# Antibody Fv design against a Persicobacter haloacid dehalogenase-like hydrolase

Target, the haloacid dehalogenase-like hydrolase from Persicobacter: MDSTTLVIFDLDNILPPSKYMQHFIPFAFGHKPSWSQDLFFLWKKKLYDFRLISENAYQRSLIKKYFKGINLFVLEEQCKRFFLKKSNLLFPENIRNKIKFHQLLDHQIIFISSLPKNLLYFWCREQSGLILANELEEKNELLTGNLKYNSLDDTLQMHWIKQKITPEYYSEVIVYSDKKENSKEWITYRRP

Starting Fv, numbered sequentially along each chain: VH: QVQLVQSGAEVRKPGASVKVSCKASGDTFNRHGTSWVRQAPGQGLEWMGGIIPLFDEINYAQAFQGRVTITANESTSTAYMELSSLRSEDTAIYYCARDSLSRRTLDYWGAGTLVTVSS VL: DIQMTQSPSTLSASIGDRVTITCRASEGDIFLFAWYQQKPGKAPKLLIYKAFSLHSGAPSRFSGSGSGTDFTLTISSLQPDDFATYYCQQGLGGSFTFGGGTKLEIK

Backbone model:
């Protein structure tokens, strides 16, 4: 019976959602005439830099401000463009090398992120990885400016992964994360 | 050994639907994906869509969006593809193939299901 | 969607020849490139994955090369069993795209 190794990258520990959003938002919206006058972006960045708002509150405020009312398919095209031009440069070389190492060993790769899935989807799939992430709430093909889930633990995919992380499915699991959790002897936690 | 067993040949009239099944054996169905690829007579391969049961993720080729429905039953290790509003141009061999998620390739293929659409 | 240009569409060659088949993608610096062999009346078989890697059971005379958007399949010494149609394949996101195919015929 062939063993299978699962590798999980906690992207929030590698590149904080706020840093990713700080690059994405100017890329997607920075060409608009109103961008030169965008005090909201500058002010929210200052609040975050001085630790006056949490990572989650900062991310949600950016999503509410910039994504509300955007057509879902228009946002997805911006995510594709961002992937093709920018996103790989945001990930540290040592992390890209670890991903490449596991790719060469044909390990199954899952990325975990609190960002909306759309922002990371193309990059993750380029790495031959699946992504477990939050989702953007939409109504009639328009984004509401809200994340669909309060936390990743509420997602269907997190539920399914927890059920599938067993010795019957994966003989070895490697998790790249700064978080410490109770591990079983076949689950290894490594720093990013 | 991985084997993908497809349902038998189908004949349909224009405007009808067809549903083709693909049963996997010798495989951990829910750790891989299943894709559907068609080939019209004398033509090349055309990817129609696929499903990744682990994440319940379904992707469709743009040309088939709205006409194709792909589903899976994990308990029977079976994937299904249903194509609606059939036209004579849909006459083809329909293959299922295993998506090796770590390699992003179609590494094992079914024998194909001939679907003939004629009035 | 990614467009794939495969050339030549038909190739005549003799046993023992070195054969190359080329595929160009419209987008991407992507390592998800694959090559398939299909014989008449049969399903395709995977030959090469991730542009360079030989699939288990494929003959060692097959090799893949390329970078960026340009990829080649090479058969170092053509054998009778190699007369078939060859397809390249690439994916972006959740989609796959096949090239138009190259029919390799005996001269």
């Amino acid at each position: 019976m062939d063993s299978t190794t699962l590798v999980i990258f906690d992207l929030d520990n590698i590149l904080p959602p706020s840093k990713y959003m700080q690059h994405f938002i100017p890329f997607a919206f920075g060409h608009k005439p109103s961008w030169s006058q965008d005090l909201f972006f500058l002010w929210k960045k200052k609040l975050y830099d001085f630790r006056l708002i949490s990572e989650n509150a900062y991310q949600r405020s950016l999503i509410k401000k910039y994504f509300k009312g955007i057509n879902l398919f228009v946002l997805e095209e911006q995510c594709k463009r961002f992937f093709l031009k920018k996103s790989n440069l945001l990930f540290p070389e040592n992390i890209r090398n670890k991903i490449k190492f596991h790719q060469l060993l044909d390990h199954q790769i899952i990325f975990i992120s609190s960002l909306p899935k759309n922002l990371l989807y193309f990059w993750c799939r380029e790495q031959s990885g699946l992504i477990l992430a939050n989702e953007l709430e939409e109504k009639n093909e328009l984004l509401t400016g809200n994340l669909k889930y309060n936390s990743l633990d509420d997602t269907l995919q997190m539920h399914w992964i927890k059920q599938k992380i067993t010795p019957e499915y994966y003989s070895e699991v490697i998790v790249y994360s700064d978080k410490k959790e109770n591990s079983k002897e076949w689950i290894t936690y490594r720093r990013p | 050994q991985v084997q993908l067993v497809q349902s038998g040949a189908e004949v349909r009239k224009p405007g009808a639907s067809v549903k083709v099944s693909c049963k996997a054996s010798g495989d951990t169905f829910n750790r891989h994906g299943t894709s559907w690829v068609r080939q019209a007579p004398g033509q090349g391969l055309e990817w129609m869509g696929g499903i990744i049961p682990l994440f319940d993720e379904i992707n469709y080729a743009q040309a088939f969006q709205g006409r194709v429905t792909i589903t899976a039953n994990e308990s029977t290790s079976t994937a299904y593809m249903e194509l609606s509003s059939l036209r004579s141009e849909d006459t083809a061999i329909y293959y299922c193939a295993r998506d090796s998620l770590s390699r992003r390739t179609l590494d094992y293929w079914g024998a194909g299901t001939l679907v003939t659409v004629s009035s | 969607d990614i467009q794939m240009t495969q050339s030549p569409s038909t190739l005549s060659a003799s046993i023992g020849d070195r054969v190359t088949i080329t595929c160009r993608a419209s987008e991407g610096d992507i390592f998800l490139f694959a090559w398939y062999q299909q014989k008449p009346g049969k399903a395709p078989k995977l030959l090469i994955y991730k542009a360079f890697s030989l699939h288990s059971g494929a003959p060692s005379r097959f090799s893949g090369s390329g970078s960026g958007t340009d990829f080649t399949l090479t058969i170092s010494s053509l054998q009778p069993d190699d007369f078939a149609t060859y397809y390249c394949q690439q994916g972006l996101g959740g989609s796959f795209t096949f090239g138009g195919g190259t029919k390799l015929e005996i001269k």

All structures and mutation effects were computed, and none was measured experimentally.

## VH N30S and VL L32I

Together, VH N30S and VL L32I were predicted to weaken binding greatly. VH Asn30 had hydrogen-bonded to and packed against target Tyr169, while VL Leu32 only grazed target Arg125, Glu126 and Ser128. The mutant could not be placed reliably on the target, and neither mutation could be singled out.

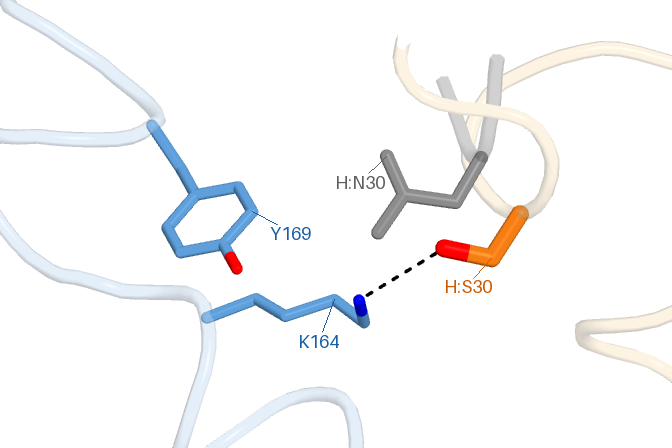
VH N30S near target Lys164 and Tyr169, with the old side chain gray, the new one orange and target residues blue. Here and below, any dashes link polar atoms that lie close in one sampled model; the discussion ignores those that don't recur across predictions.

## VH T34I

VH T34I was predicted to strengthen binding and became the best design so far. Neither residue made steady contact with the target, and in CDR-H2, VH Phe55 and Asp56 lost their packing on target Gln157 and Trp160, respectively. The contacts did not explain the gain, though isoleucine may have supported the loops from within.

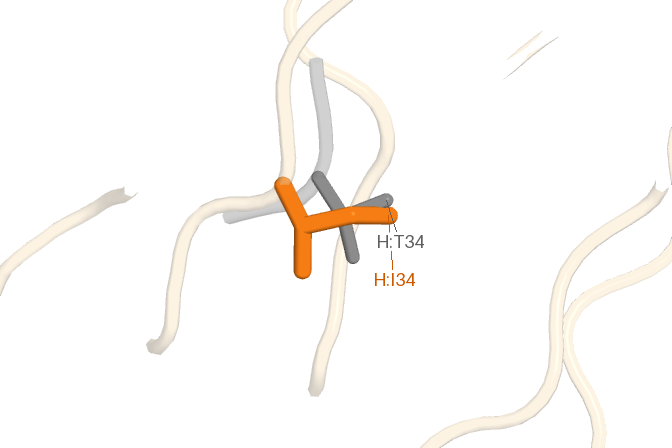
VH T34I, with no target residue near enough to draw.

## VH L101V

Shortening CDR-H3 Leu101 with VH L101V was predicted to be harmless, with no clear gain, and was not kept. Both residues packed against target Leu130, so a smaller hydrophobic group seemed sufficient. VH Glu57 switched its salt bridge from target Lys117 to Arg125.

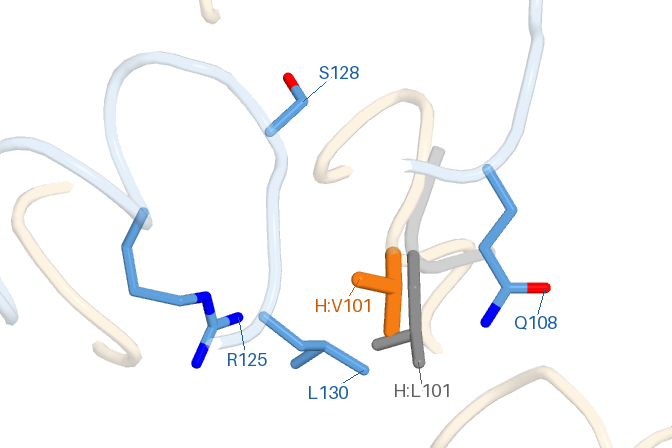
VH L101V beside target Gln108, Arg125, Ser128 and Leu130.

## VH R104G

VH R104G was predicted to weaken binding. The CDR-H3 arginine had packed against target Arg125 despite their like charges, whereas glycine made no steady contact. VL Leu92 also left target Lys80 and Phe122, and VL Gly94 lost its backbone hydrogen bond to target Tyr121. These losses apparently outweighed any relief from repulsion.

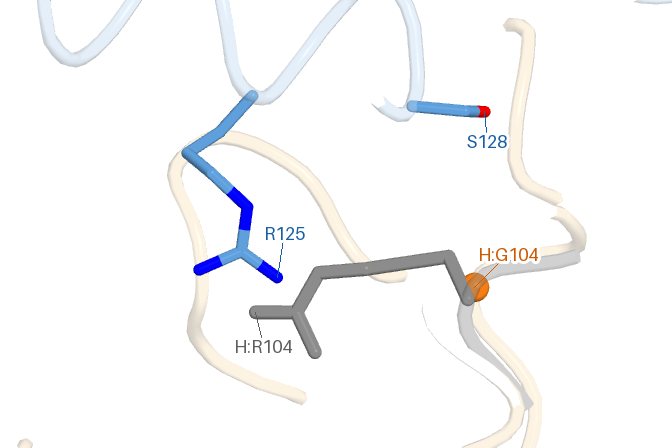
VH R104G near target Arg125 and Ser128.

## VH N30S and VH L101V

The combination of VH N30S and VH L101V was predicted to be helpful, and both were carried forward. Ser30 retained the packing on target Tyr169, and Val101 that on target Leu130. VH Asp27 gained contact with Tyr169, VH Arg31 lost a backbone hydrogen bond to target Gln108, and VH Glu57 again switched to Arg125.

Since L101V alone had been neutral, the gain probably came from N30S or from the pairing. This also cast suspicion on VL L32I in the first mutant, although that design lacked VH T34I.

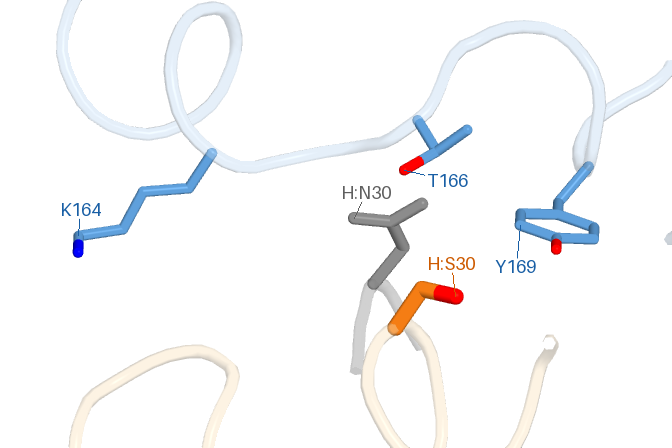
VH N30S near target Lys164, Thr166 and Tyr169.

## VH S102A and VL I30V

Predicted binding was essentially unchanged by VH S102A with VL I30V, and neither was kept. In CDR-H3, alanine preserved the backbone hydrogen bond to target Ser128 and packed against target Asp106. In CDR-L1, valine lost the isoleucine's contact with target Leu84. The two effects may have been small or may have cancelled.

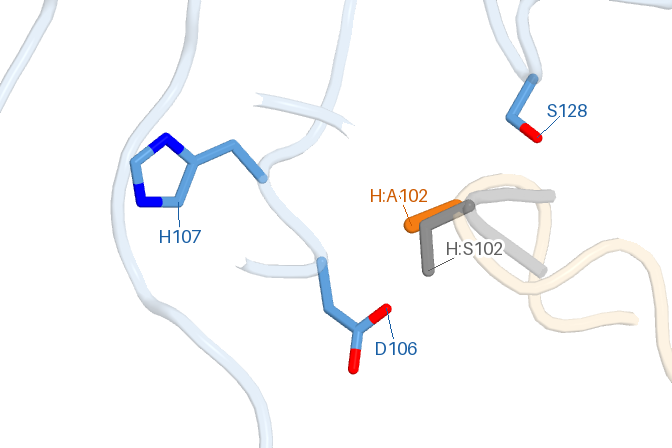
VH S102A beside target Asp106, His107 and Ser128.

## VH S30M and VL L92Y

The mutant carrying VH S30M and VL L92Y was predicted to bind more weakly. Methionine still packed on target Tyr169, but VH Asp27 no longer did. In CDR-L3, Leu92 had touched target Lys80, Phe83 and Phe122, of which tyrosine retained only Phe122. New VH contacts with target Gln157, Trp160 and the Tyr169 backbone did not compensate. Either mutation could have been responsible.

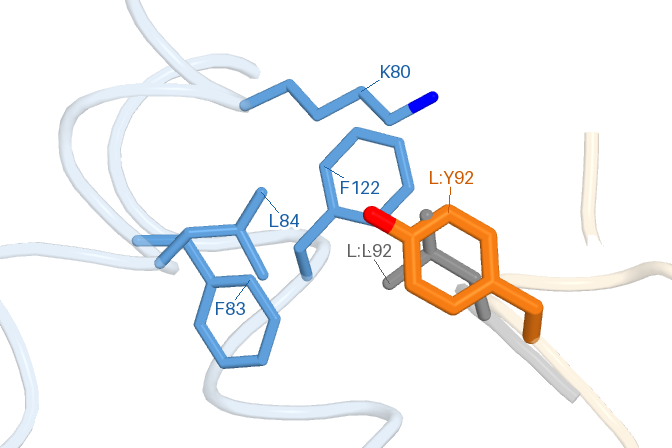
VL L92Y near target Lys80, Phe83, Leu84 and Phe122.

## VL L92P

VL L92P was predicted to be harmful. Proline lost all the leucine's packing on target Lys80, Phe83 and Phe122. The backbone hydrogen bond to target Tyr121 moved from VL Gly94 to Gly93, and VH Ser102 lost its bond to target Ser128. This largely hydrophobic patch seemed to favor leucine's reach and shape.

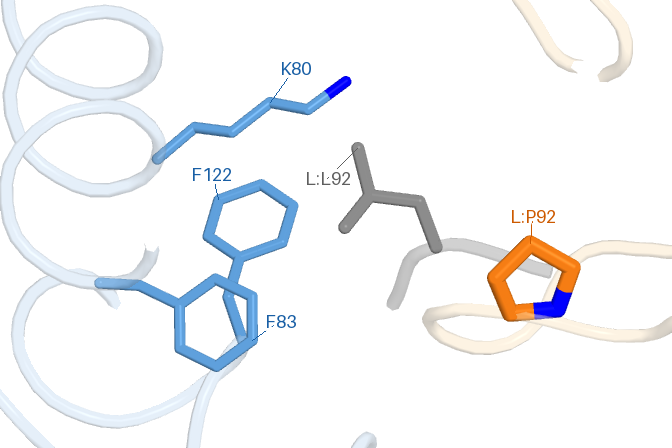
VL L92P near target Lys80, Phe83 and Phe122.

## VH F55K

A large loss of binding was predicted for VH F55K. The CDR-H2 phenylalanine had packed against target Ile110, Leu130, Leu132 and Lys164, and the mutant had no dependable binding pose. Lysine probably fit poorly because it brought a charge into a hydrophobic patch, beside another lysine.

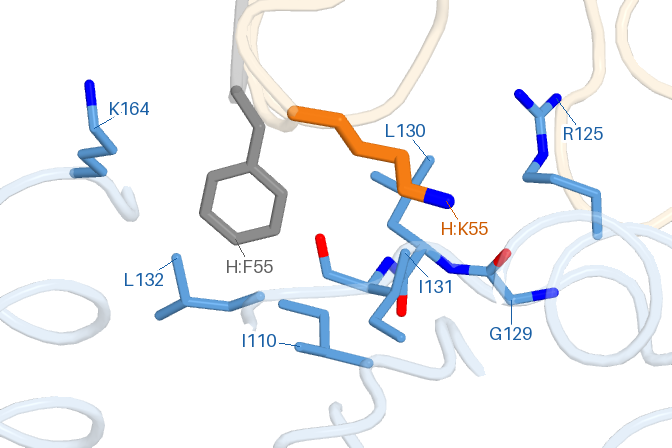
VH F55K laid onto the earlier design's pose, among target Ile110, Leu130, Leu132 and Lys164.

## VH L54M

VH L54M was predicted to weaken binding. Leu54, in CDR-H2, had packed on target Leu130 and Lys164. Methionine kept Lys164 but exchanged Leu130 for target Ile165, suggesting that the branched leucine fit this surface better than a longer, more flexible chain.

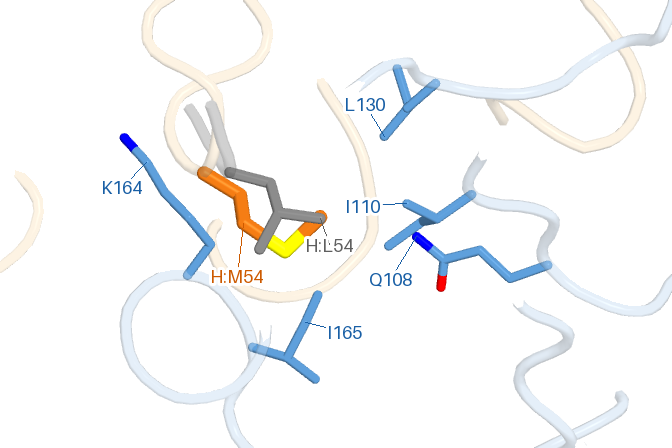
VH L54M near target Leu130, Lys164 and Ile165.

## VL G94M

With VL G94M, predicted binding fell sharply. The CDR-L3 glycine had formed a backbone hydrogen bond to target Tyr121, which methionine only brushed. VH Asp27 also lost target Tyr169, while VH Phe55 gained target Gln157. A bulky side chain may have prevented the loop shape or close approach needed for the bond.

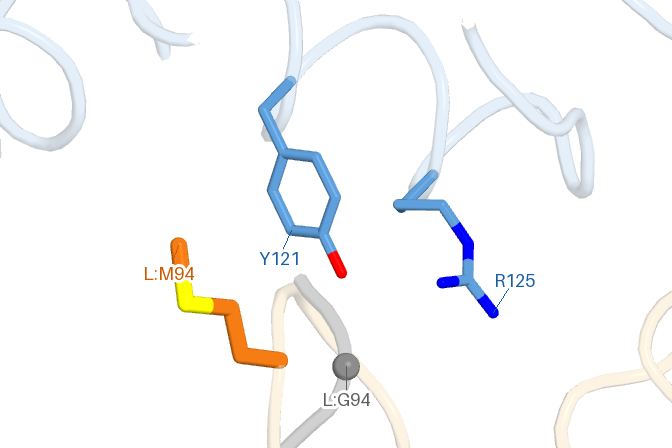
VL G94M beside target Tyr121 and Arg125.

## VH I52F and VL D29E

VH I52F with VL D29E was predicted to be very harmful, and no convincing complex was obtained. VH Ile52 had packed on target Leu130, while VL Asp29 scarcely reached target Glu126. The ring may have crowded Leu130, or the longer acid may have been repelled by Glu126, but the mutations were not tested separately.

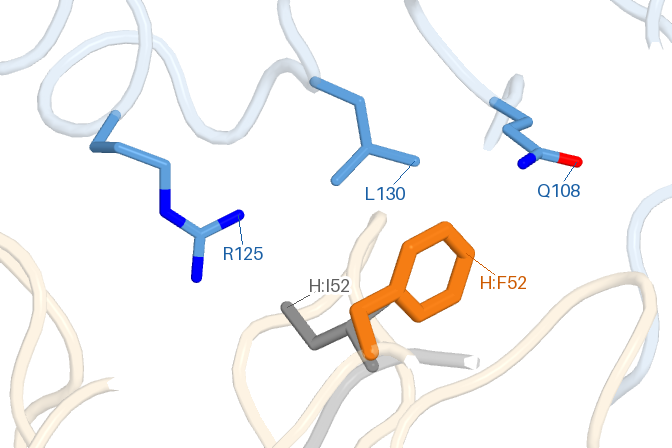
VH I52F near target Gln108, Arg125 and Leu130.

## VL G91A

VL G91A was predicted to strengthen binding and was added to the best design so far. Neither residue contacted the target steadily, and VH Asn59 lost a hydrogen bond to target Tyr121, so the contacts offered no explanation. Alanine may have steadied CDR-L3 by limiting its backbone freedom.

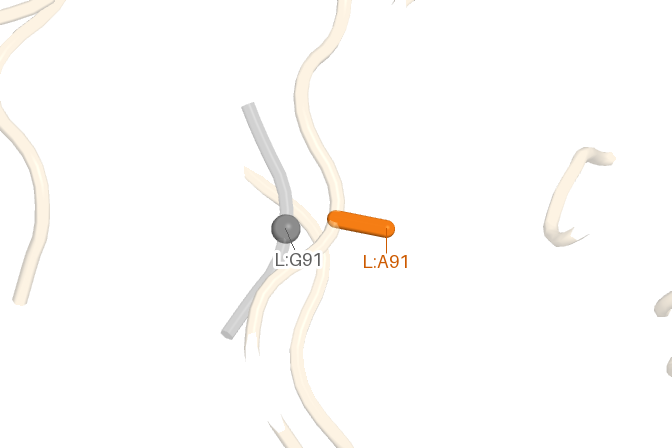
VL G91A, with no target residue close enough to show.

## VH R104I

Weaker binding was predicted for VH R104I. In the best design so far, arginine hydrogen-bonded to the backbone of target Arg125 and packed on Arg125 and Ser128. Isoleucine kept only Ser128. As with R104G, VL Leu92 lost target Phe122 and VL Gly94 lost target Tyr121, although VL Gly93 and VH Asn59 now bonded to that tyrosine. Both mutants suggested that the arginine helped seat CDR-L3.

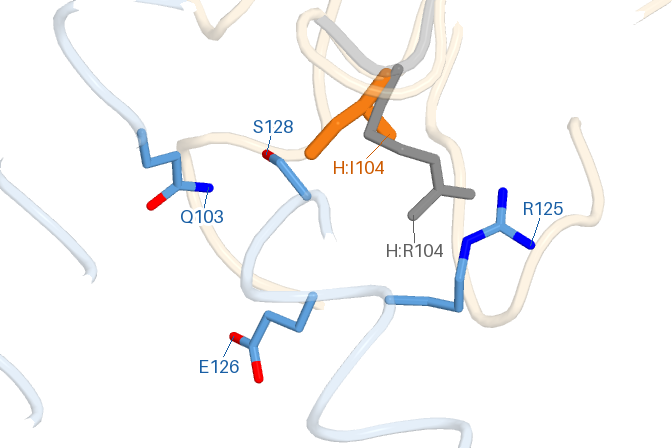
VH R104I near target Gln103, Arg125, Glu126 and Ser128.

## VH S102G

VH S102G was predicted to weaken binding substantially. Serine had packed on target Asp106 and hydrogen-bonded to its backbone, whereas glycine made only a backbone bond to target Ser128. VH Arg31 lost its packing on target Tyr169, and VH Glu57 its salt bridge to target Arg125. Because alanine had been tolerated in a double mutant, a small side chain or a less flexible backbone probably mattered more than the hydroxyl.

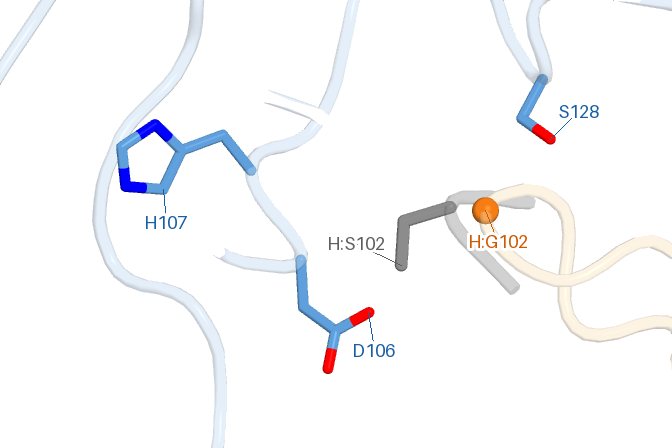
VH S102G beside target Asp106, His107 and Ser128.

## VH D27E

VH D27E was predicted to be harmless but brought no clear benefit, and was not kept. The CDR-H1 glutamate retained the packing on target Tyr169 and added a backbone hydrogen bond to it. It also approached target Asp2, whose like charge may have offset that gain.

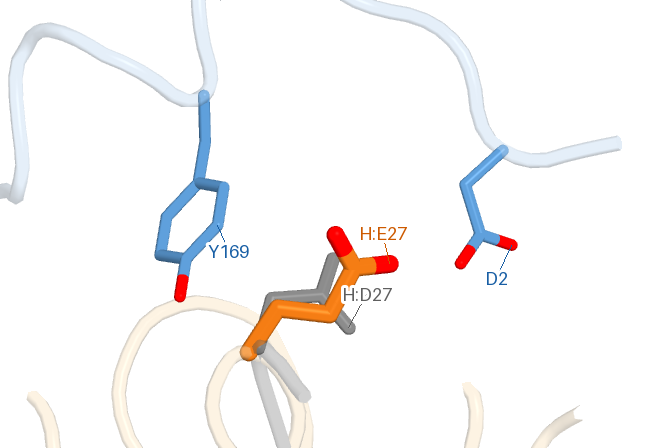
VH D27E near target Asp2 and Tyr169.

## VH D56N and VL Y49W

Pairing VH D56N with VL Y49W was predicted to be harmful. VH Asp56 had only skimmed target Lys164, while framework residue VL Tyr49 had hydrogen-bonded to target Asp106. Neither replacement made steady contact, and VH Phe55 lost target Ile131. Removing the tyrosine hydroxyl was a plausible cause, but the loss of charge near Lys164 could also have contributed.

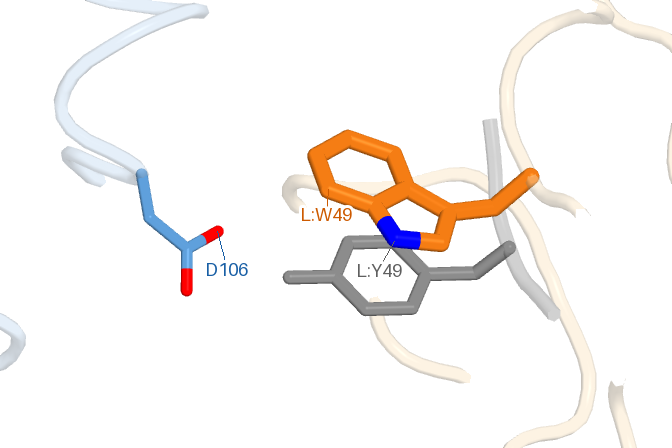
VL Y49W beside target Asp106.

## Final design and target preferences

The best design overall carried VH N30S, VH T34I, VH L101V and VL G91A. It was predicted to bind far more strongly than the starting Fv, with a confidently modelled interface.

Final sequence: VH: QVQLVQSGAEVRKPGASVKVSCKASGDTFSRHGISWVRQAPGQGLEWMGGIIPLFDEINYAQAFQGRVTITANESTSTAYMELSSLRSEDTAIYYCARDSVSRRTLDYWGAGTLVTVSS VL: DIQMTQSPSTLSASIGDRVTITCRASEGDIFLFAWYQQKPGKAPKLLIYKAFSLHSGAPSRFSGSGSGTDFTLTISSLQPDDFATYYCQQALGGSFTFGGGTKLEIK

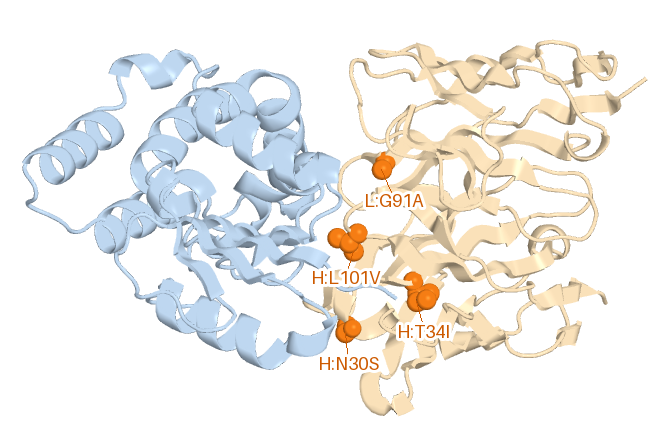
The final complex, with the target pale blue, the binder pale orange and side chains that differ from the start as orange spheres.

The predictions favored hydrophobic side chains around target Leu130: VH Ile52, Leu54, Phe55 and either valine or leucine at VH 101, with Phe55 also covering target Ile110 and Leu132. They favored leucine at VL 92 against target Phe83 and Phe122, and glycine at VL 94 for its backbone bond to target Tyr121.

The polar contacts in the final model centered on target Asp106, held by VH Ser102, VH Arg103, VL Tyr49 and VL Lys50, and on target Arg125, held by VH Glu57 and Arg104. CDR-H1 covered target Tyr169, with serine preferred at VH 30. Slightly larger nonpolar residues at VH 34 and VL 91 helped without touching the target.

The predictions argued most strongly against lysine at VH 55, bulk at VL 94 and glycine at VH 102. They also disfavored methionine at VH 54, proline at VL 92, and replacing VH Arg104 merely because it lay near a like charge.